A nanobody against ribonuclease H, one mutation step at a time

We start with a nanobody whose three binding loops sit against a helical patch and a neighbouring loop of ribonuclease H, from the bacterial candidate phyla. The structures and binding effects we will discuss come from computation, not measurement.

The target sequence is: MIEYYTDGSASPNPGPGGFAVIKGGTPHILGSEDGETTNIRMEGLAIVAALEDAAGAPCQIRTDSEFWINVITRWAPGWEAKGWKKKGGEIKNLDIVQKVYPLYQDSQAELIWVRGHVGTELNELADEWANKAREGARI

The starting binder is: EVQLQASGGGLVQAGGSLRLSCAASRSIDDFASMGWYRQAPGKQRELVASIWTEDYTEYPDSVKGRFAISRDNAENTVYLQMNSLKPEDTAVYYCNTELDDGREFWGQGTQVTVSS

Predicted starting complex, target first:
């Protein structure tokens, strides 16, 4: 069973950002955004990267993002059924929502929420490397 | 099936406050979102607040900073706190819920009248 831990950050938020995917206990994928982004966007892109890396293989993806777990597993189905609309107007971060949700639907991934900042080693590693990705934006 | 009971409307002077309540017939944890809408005579119904999680709420500019939506899971109730009310806030207010599959349920309206 493939295990992923994902995290993303922007500092300032909004501002430059980075994300990390930890696979099997080691940093596997890093990404960065030199322009303006947000914590929420980077967290979502990390999950996209994990799903793409798994390429349909059974896996577990652990994230401290309740927002993205809710989007992917609870809210996106209804938004899709209504033509990507929600009450209150436009869906924020719809570009990422429309990428991550089909990847998840086609996947054998299980999304698992982990509480952030409570000493979970691999979640802390994902946070650390997300910050490193943000700070090492050369190249 | 979901039944919603809205209450708390009434007559209030401009600058005043009201708190609307929407009691649900089942656990509000079952809903993807809840919201408050209003409709004045001759106008389209418009959303004035939505809540997806306790940390994810949305408001149109016309009420932002004046209205606050909140939920009480123990009481299966969603609230709309309306402050600094204006005559243009006069409307029938409706609460709404949405299930994970997109089905929506609506409460009966409660009248809010703001006098100048």
């Amino acid at each position: 069973m493939i295990e992923y831990y994902t995290d993303g950050s922007a500092s300032p938020n909004p501002g430059p950002g980075g994300f990390a995917v930890i696979k099997g206990g080691t940093p596997h994928i890093l990404g960065s955004e030199d322009g303006e982004t947000t914590n929420i966007r980077m967290e979502g892109l990390a999950i996209v990267a994990a799903l793409e890396d798994a390429a349909g293989a059974p896996c577990q993806i652990r994230t401290d993002s309740e927002f993205w777990i809710n989007v992917i597993t609870r809210w996106a189905p209804g938004w899709e059924a209504k033509g990507w609309k929600k009450k209150g107007g436009e869906i924020k971060n719809l570009d990422i929502v429309q990428k991550v949700y089909p990847l998840y639907q086609d996947s054998q991934a299980e999304l698992i929420w982990v509480r952030g900042h409570v000493g979970t080693e691999l979640n802390e590693l994902a946070d650390e490397w997300a910050n490193k990705a943000r700070e090492g934006a050369r190249i | 099936e979901v039944q919603l009971q809205a209450s708390g409307g009434g007559l209030v002077q401009a600058g005043g406050s009201l708190r609307l309540s929407c009691a649900a017939s089942r656990s509000i944890d079952d809903f993807a979102s809840m919201g408050w809408y209003r409709q004045a005579p001759g106008k389209q119904r418009e959303l004035v607040a939505s809540i997806w999680t306790e940390d994810y709420t949305e408001y149109p500019d016309s009420v932002k900073g004046r209205f606050a939506i909140s939920r009480d899971n123990a009481e299966n109730t969603v609230y709309l706190q309306m402050n600094s009310l204006k005559p243009e806030d006069t409307a029938v207010y409706y609460c709404n819920t949405e299930l994970d599959d997109g089905r929506e349920f609506w409460g009966q309206g409660t009248q809010v009248t703001v006098s100048s």

Numbering runs sequentially along each chain, without an antibody scheme. The binder's CDR1 hydrogen-bonds to target Arg74 and Lys87. In CDR2, Trp52 lies against target Trp75, Trp79, Lys86 and Lys87, while Glu58 pairs with Lys86. CDR3 offers acidic side chains to target Arg74, Lys82 and Lys87. Every mutation is in the binder, and each step is compared with the best design so far, which we call the template.

We begin in CDR3 with aspartate 100 to serine and glycine 102 to aspartate. Asp100 forms a salt bridge with target Arg74, and the Gly102 backbone hydrogen-bonds to target Lys82. The pair may render the binder far less potent than the template. No reliable bound structure emerges, and we cannot yet tell which mutation is responsible.

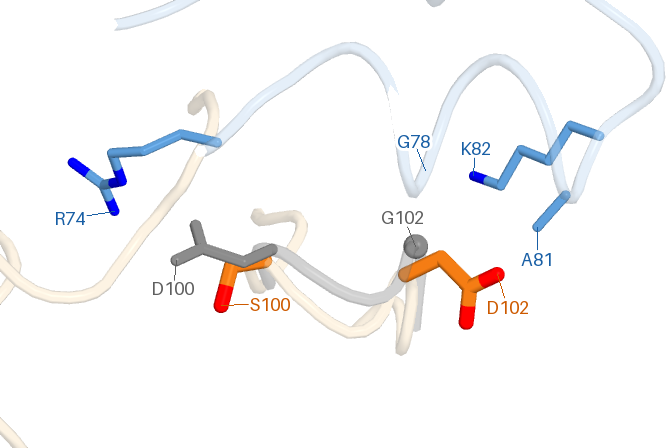
Aspartate 100 to serine and glycine 102 to aspartate, overlaid on the template pose, with old side chains gray, new ones orange, and target Arg74, Gly78, Ala81 and Lys82 blue. The close-ups each come from a single predicted structure, whose polar contacts are dashed; some don't hold up in repeat predictions, and the text doesn't count them.

Now take glycine 102 to aspartate alone, at that same backbone bond to target Lys82. The predicted verdict is strongly destabilizing, again with no trustworthy pose. This mutation is enough by itself, perhaps because the loop needs glycine's small size or flexibility.

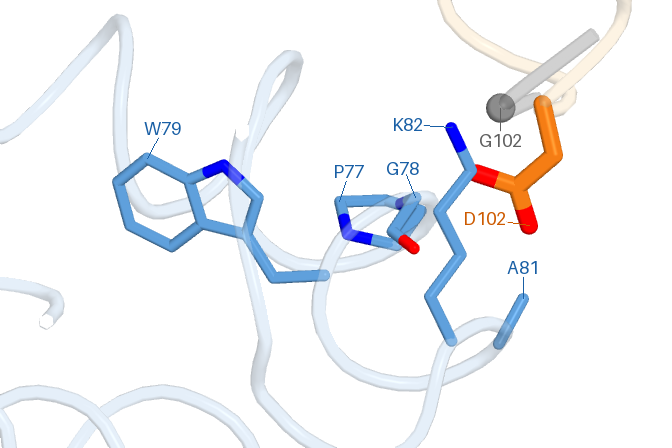
Glycine 102 to aspartate, overlaid on the template pose near target Trp79, Ala81 and Lys82.

In CDR2 we try threonine 53 to alanine, where the threonine rests on target Trp75. Against the template, this lowers predicted affinity sharply. The binder's placement becomes uncertain, and a plausible reason is that alanine is too short to cover the tryptophan ring.

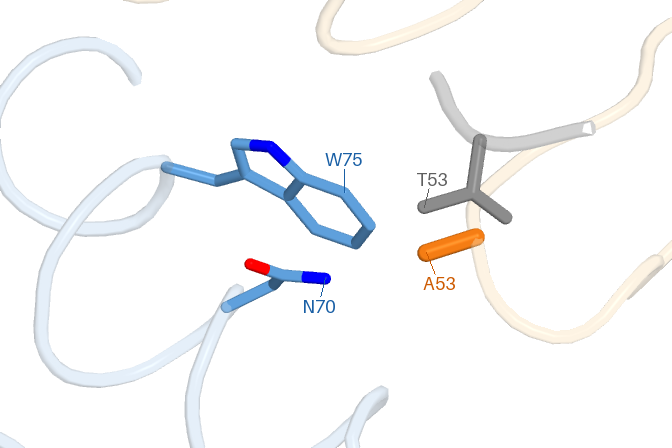
Threonine 53 to alanine, with target Asn70 and Trp75.

In CDR1 come aspartate 29 to glutamine and serine 33 to glutamate. Asp29 makes a backbone hydrogen bond to target Arg74, and Ser33 hydrogen-bonds to target Lys87. Together they produce a large loss in modelled binding, with no dependable pose. Glutamate may be too long for this spot, though either mutation could be responsible.

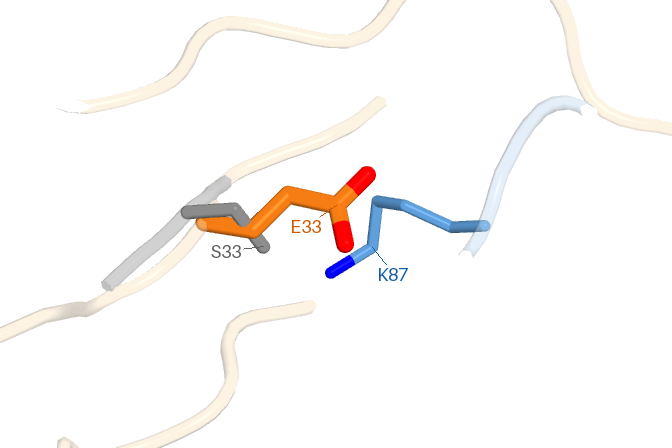
Serine 33 to glutamate, overlaid on the template pose beside target Lys87.

Next are alanine 32 to glycine and serine 33 to leucine. Ala32 just grazes target Arg74 and Trp75, next to the serine's bond with Lys87. These may leave the binder much less potent, and the complex cannot be placed with confidence. Leucine has no hydroxyl to offer and glycine could loosen the loop, but the effects are not separated.

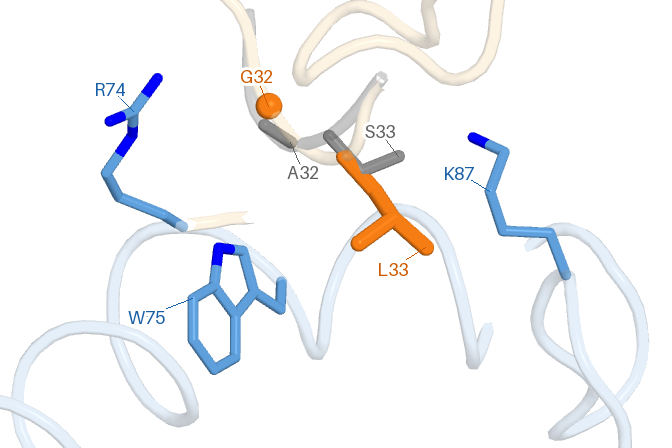
Alanine 32 to glycine and serine 33 to leucine, overlaid on the template pose near target Arg74, Trp75 and Lys87.

We move to methionine 34 to glutamate, where the methionine only brushes target Lys87. The computed verdict is stabilizing, and this becomes the template. Glu34 is just as marginal a contact, so the contacts do not explain the gain. Extra negative charge near a basic surface is one possibility.

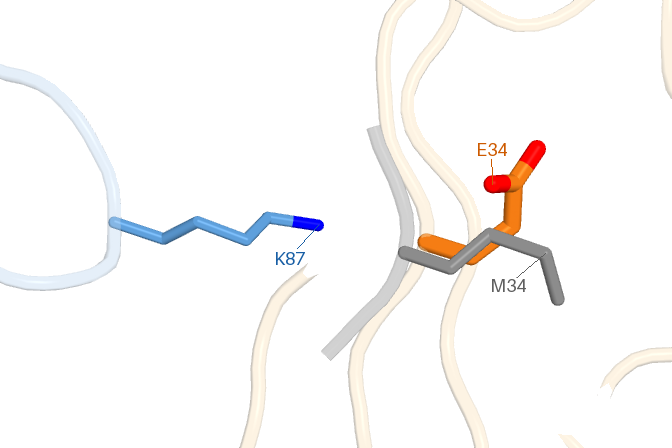
Methionine 34 to glutamate, with target Lys87.

Now we pair serine 33 to lysine with asparagine 96 to aspartate, in CDR3. Both original residues hydrogen-bond to target Lys87, and the serine also packs against it. Predicted affinity falls far below the template's, without a credible pose. One lysine facing another could repel it, although both partners of Lys87 change at once.

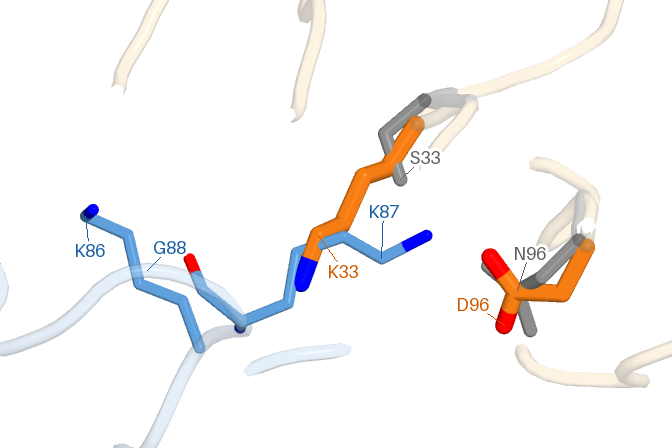
Serine 33 to lysine and asparagine 96 to aspartate, overlaid on the template pose near target Lys86, Lys87 and Gly88.

The next step combines serine 50 to alanine with aspartate 101 to leucine. Ser50, in CDR2, leans on target Lys87, while Asp101, in CDR3, hardly reaches target Gly78 and Ala81. They produce a gain in modelled binding, and we carry both forward. Ala50 keeps the lysine contact, and Leu101 settles against target Pro77. Meanwhile binder Asp100 loses its salt bridge to Arg74 and a backbone bond to Gly78. Nonpolar packing may outweigh those losses, but neither mutation can claim sole credit.

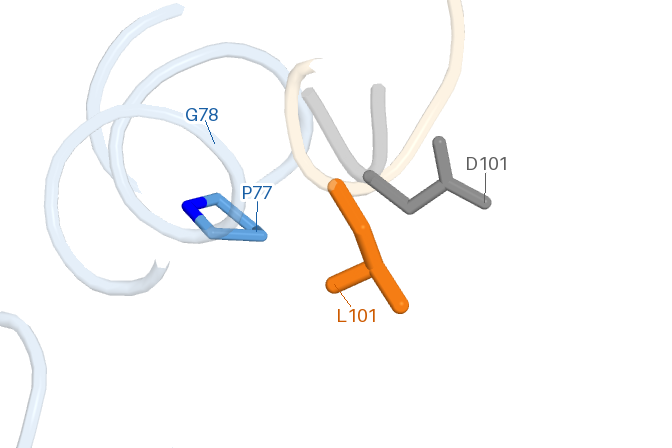
Aspartate 101 to leucine, with target Pro77 and Gly78.

Then come tyrosine 56 to phenylalanine and aspartate 100 to methionine. Tyr56, in CDR2, lies on target Trp75, and Asp100 now has no stable partner. The pair may make the binder more potent, and both join the template. Phe56 touches target Lys86 as well as Trp75, and Met100 lies against Arg74. Lysine and arginine have long hydrocarbon stems, which probably suit these nonpolar neighbours, though we cannot divide the benefit between them.

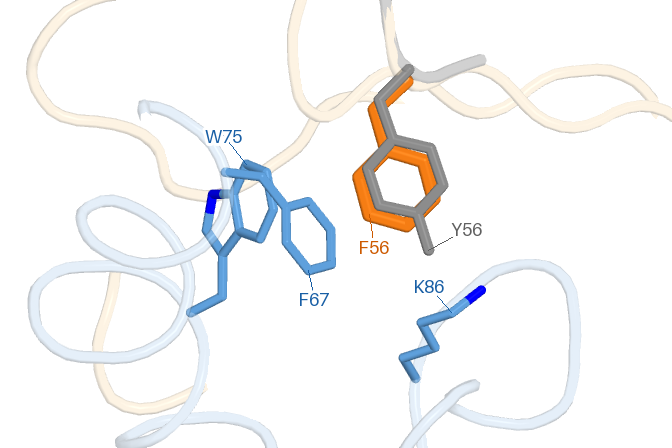
Tyrosine 56 to phenylalanine, with target Phe67, Trp75 and Lys86.

On this template we revisit glycine 102 to aspartate, with the glycine still bonded to target Lys82. The prediction is strongly destabilizing. This time there is a pose, in which Asp102 presses on target Ala81 and the Lys82 bond is gone. That suggests a side chain here pushes the backbone away from its partner.

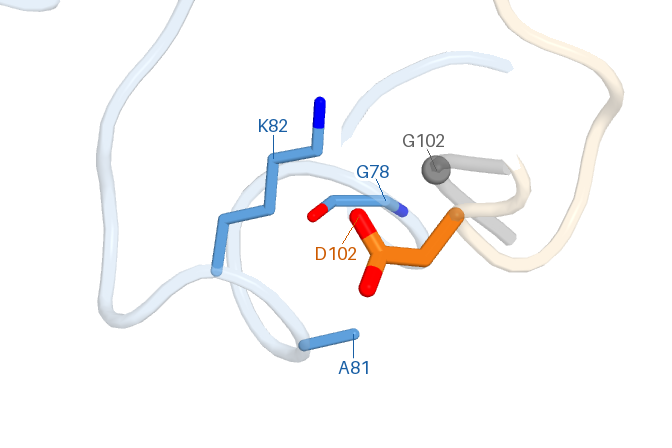
Glycine 102 to aspartate, with target Gly78, Ala81 and Lys82.

Staying in CDR3, we try threonine 97 to glutamate and methionine 100 to glycine. Thr97 scarcely touches target Lys87, while Met100 rests on target Arg74. From the template's baseline, expected affinity drops steeply, and no convincing pose remains. Glycine gives up the methionine's packing, but the new charge at 97 could also disturb the loop.

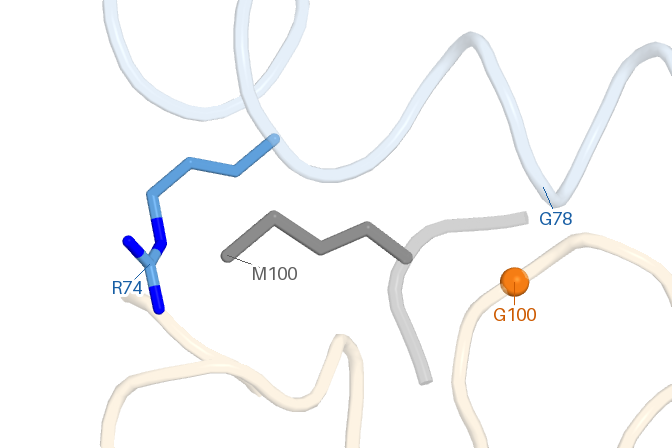
Methionine 100 to glycine, overlaid on the template pose near target Arg74 and Gly78.

Back in CDR1, alanine 32 to lysine changes a light contact with target Arg74 and Trp75. It produces a large predicted loss in binding, and the pose is unresolved. A long, positive side chain probably fits poorly so close to an arginine.

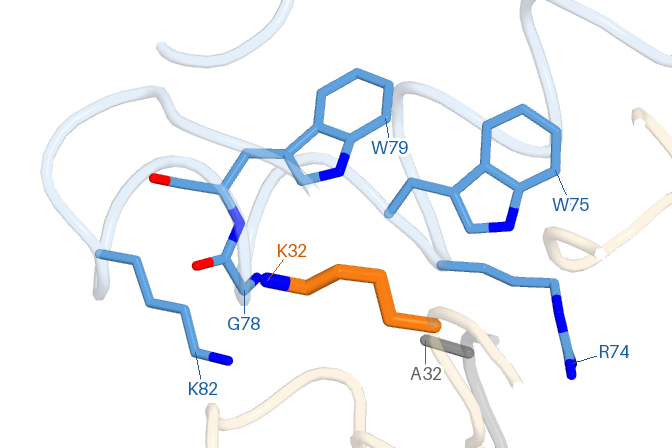
Alanine 32 to lysine, overlaid on the template pose near target Arg74, Trp75, Trp79 and Lys82.

Next door, serine 33 to aspartate replaces the hydroxyl bonded to target Lys87. This may render the binder far less potent. Yet Asp33 forms a salt bridge with Lys87, binder Tyr37 comes to touch that lysine, and the Ala32 backbone bonds to target Trp75. However, Gly102 loses its bond to target Lys82. The interface seems to shift, so an attractive local pairing may carry a cost elsewhere.

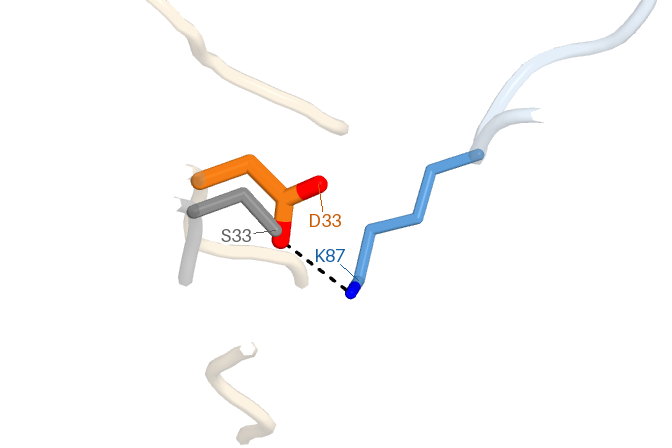
Serine 33 to aspartate, with target Lys87.

Now consider phenylalanine 31 to histidine with glutamate 58 to proline. The Phe31 backbone bonds to target Arg74, and Glu58 pairs with target Lys86 while touching Gly88. The computed verdict is strongly destabilizing, with no reliable placement. Proline removes the charge and could distort its strand, though histidine may contribute too.

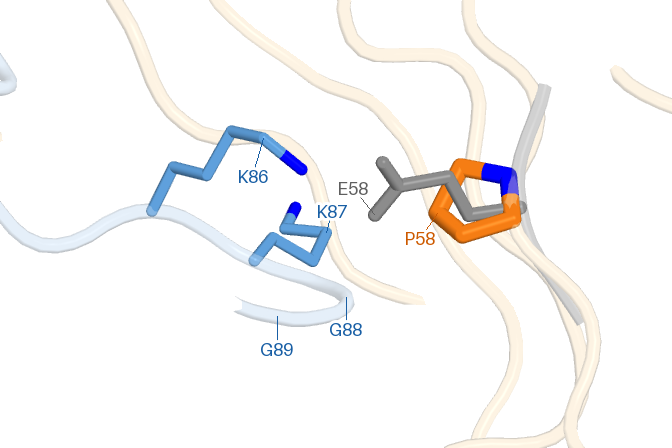
Glutamate 58 to proline, overlaid on the template pose near target Lys86, Lys87, Gly88 and Gly89.

We turn to alanine 32 to aspartate, again at the fringe of target Arg74 and Trp75. Relative to the template, it lowers predicted affinity. Asp32 forms a salt bridge with Arg74 and packs against Trp75, and binder Glu98 gains contact with target Lys87, but Met100 loses its hold on Arg74. The two binder residues may compete for that arginine. Aspartate costs less than lysine did, consistent with its charge.

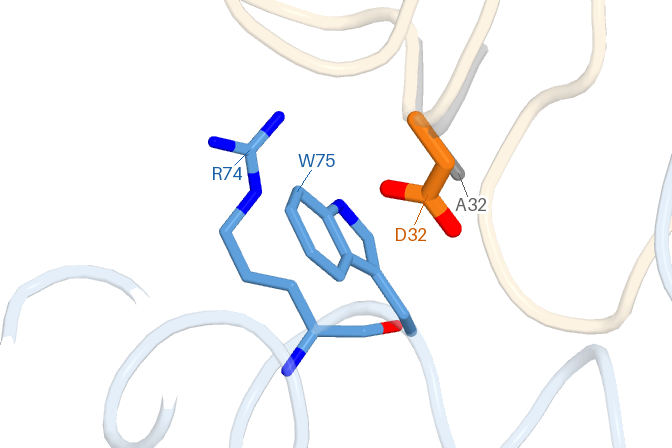
Alanine 32 to aspartate, with target Arg74 and Trp75.

In CDR3 we combine threonine 97 to isoleucine with glutamate 98 to aspartate. Thr97 is at the edge of target Lys87, and Glu98 forms a salt bridge with target Lys82. They produce a large loss in modelled binding, leaving the pose in doubt. The shorter acid may not reach the lysine, but isoleucine's share is unknown.

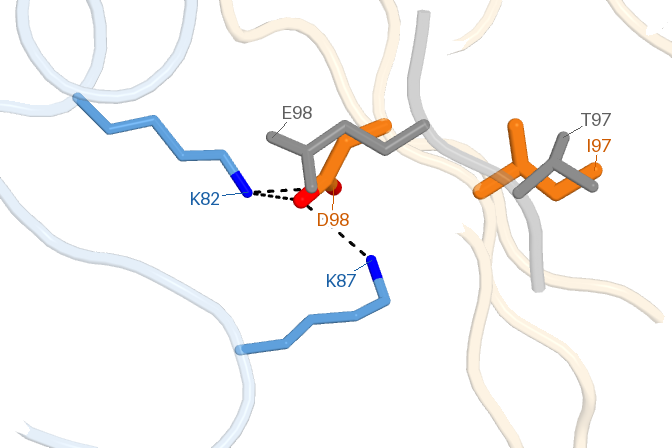
Threonine 97 to isoleucine and glutamate 98 to aspartate, with target Lys82 and Lys87.

The best design overall therefore carries Glu34, Ala50, Phe56, Met100 and Leu101. It is predicted to bind far better than the start, with moderate confidence in its interface.

Its sequence is: EVQLQASGGGLVQAGGSLRLSCAASRSIDDFASEGWYRQAPGKQRELVAAIWTEDFTEYPDSVKGRFAISRDNAENTVYLQMNSLKPEDTAVYYCNTELMLGREFWGQGTQVTVSS

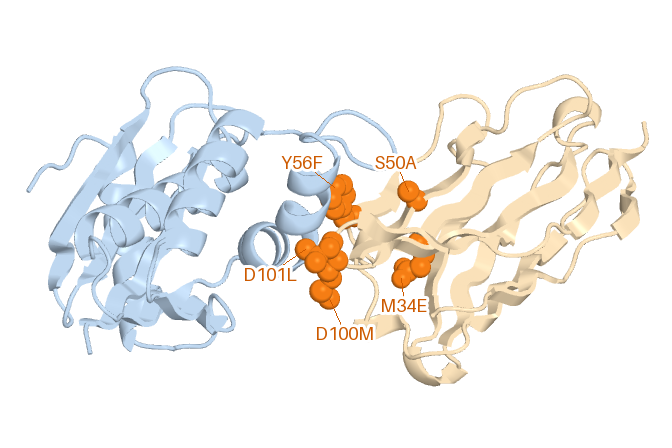
The final complex, with the target pale blue, the binder pale orange, and side chains that differ from the start as orange spheres.

So what does this target want? The predictions favor nonpolar cover for its tryptophans and Pro77, and for the stems of its basic residues. In the binder, Trp52, Thr53 and Phe56 cover target Trp75, Ala50 meets Lys87, Met100 meets Arg74, and Leu101 meets Pro77. They also favor keeping the polar anchors: small, neutral Ser33 and Asn96 at target Lys87, Glu58 at Lys86, and Glu98, Glu104 and the Gly102 backbone at Lys82. Several of these preferences rest on paired mutations or on modelled contacts alone.

The predictions argue against trimming binder Thr53, putting either charge at 32, or placing aspartate at 33 or 102. Glu34 is favored at the margin, but on this basic surface a new salt bridge does not ensure a predicted gain. Both times we see one added, an existing contact is lost and the design fares worse.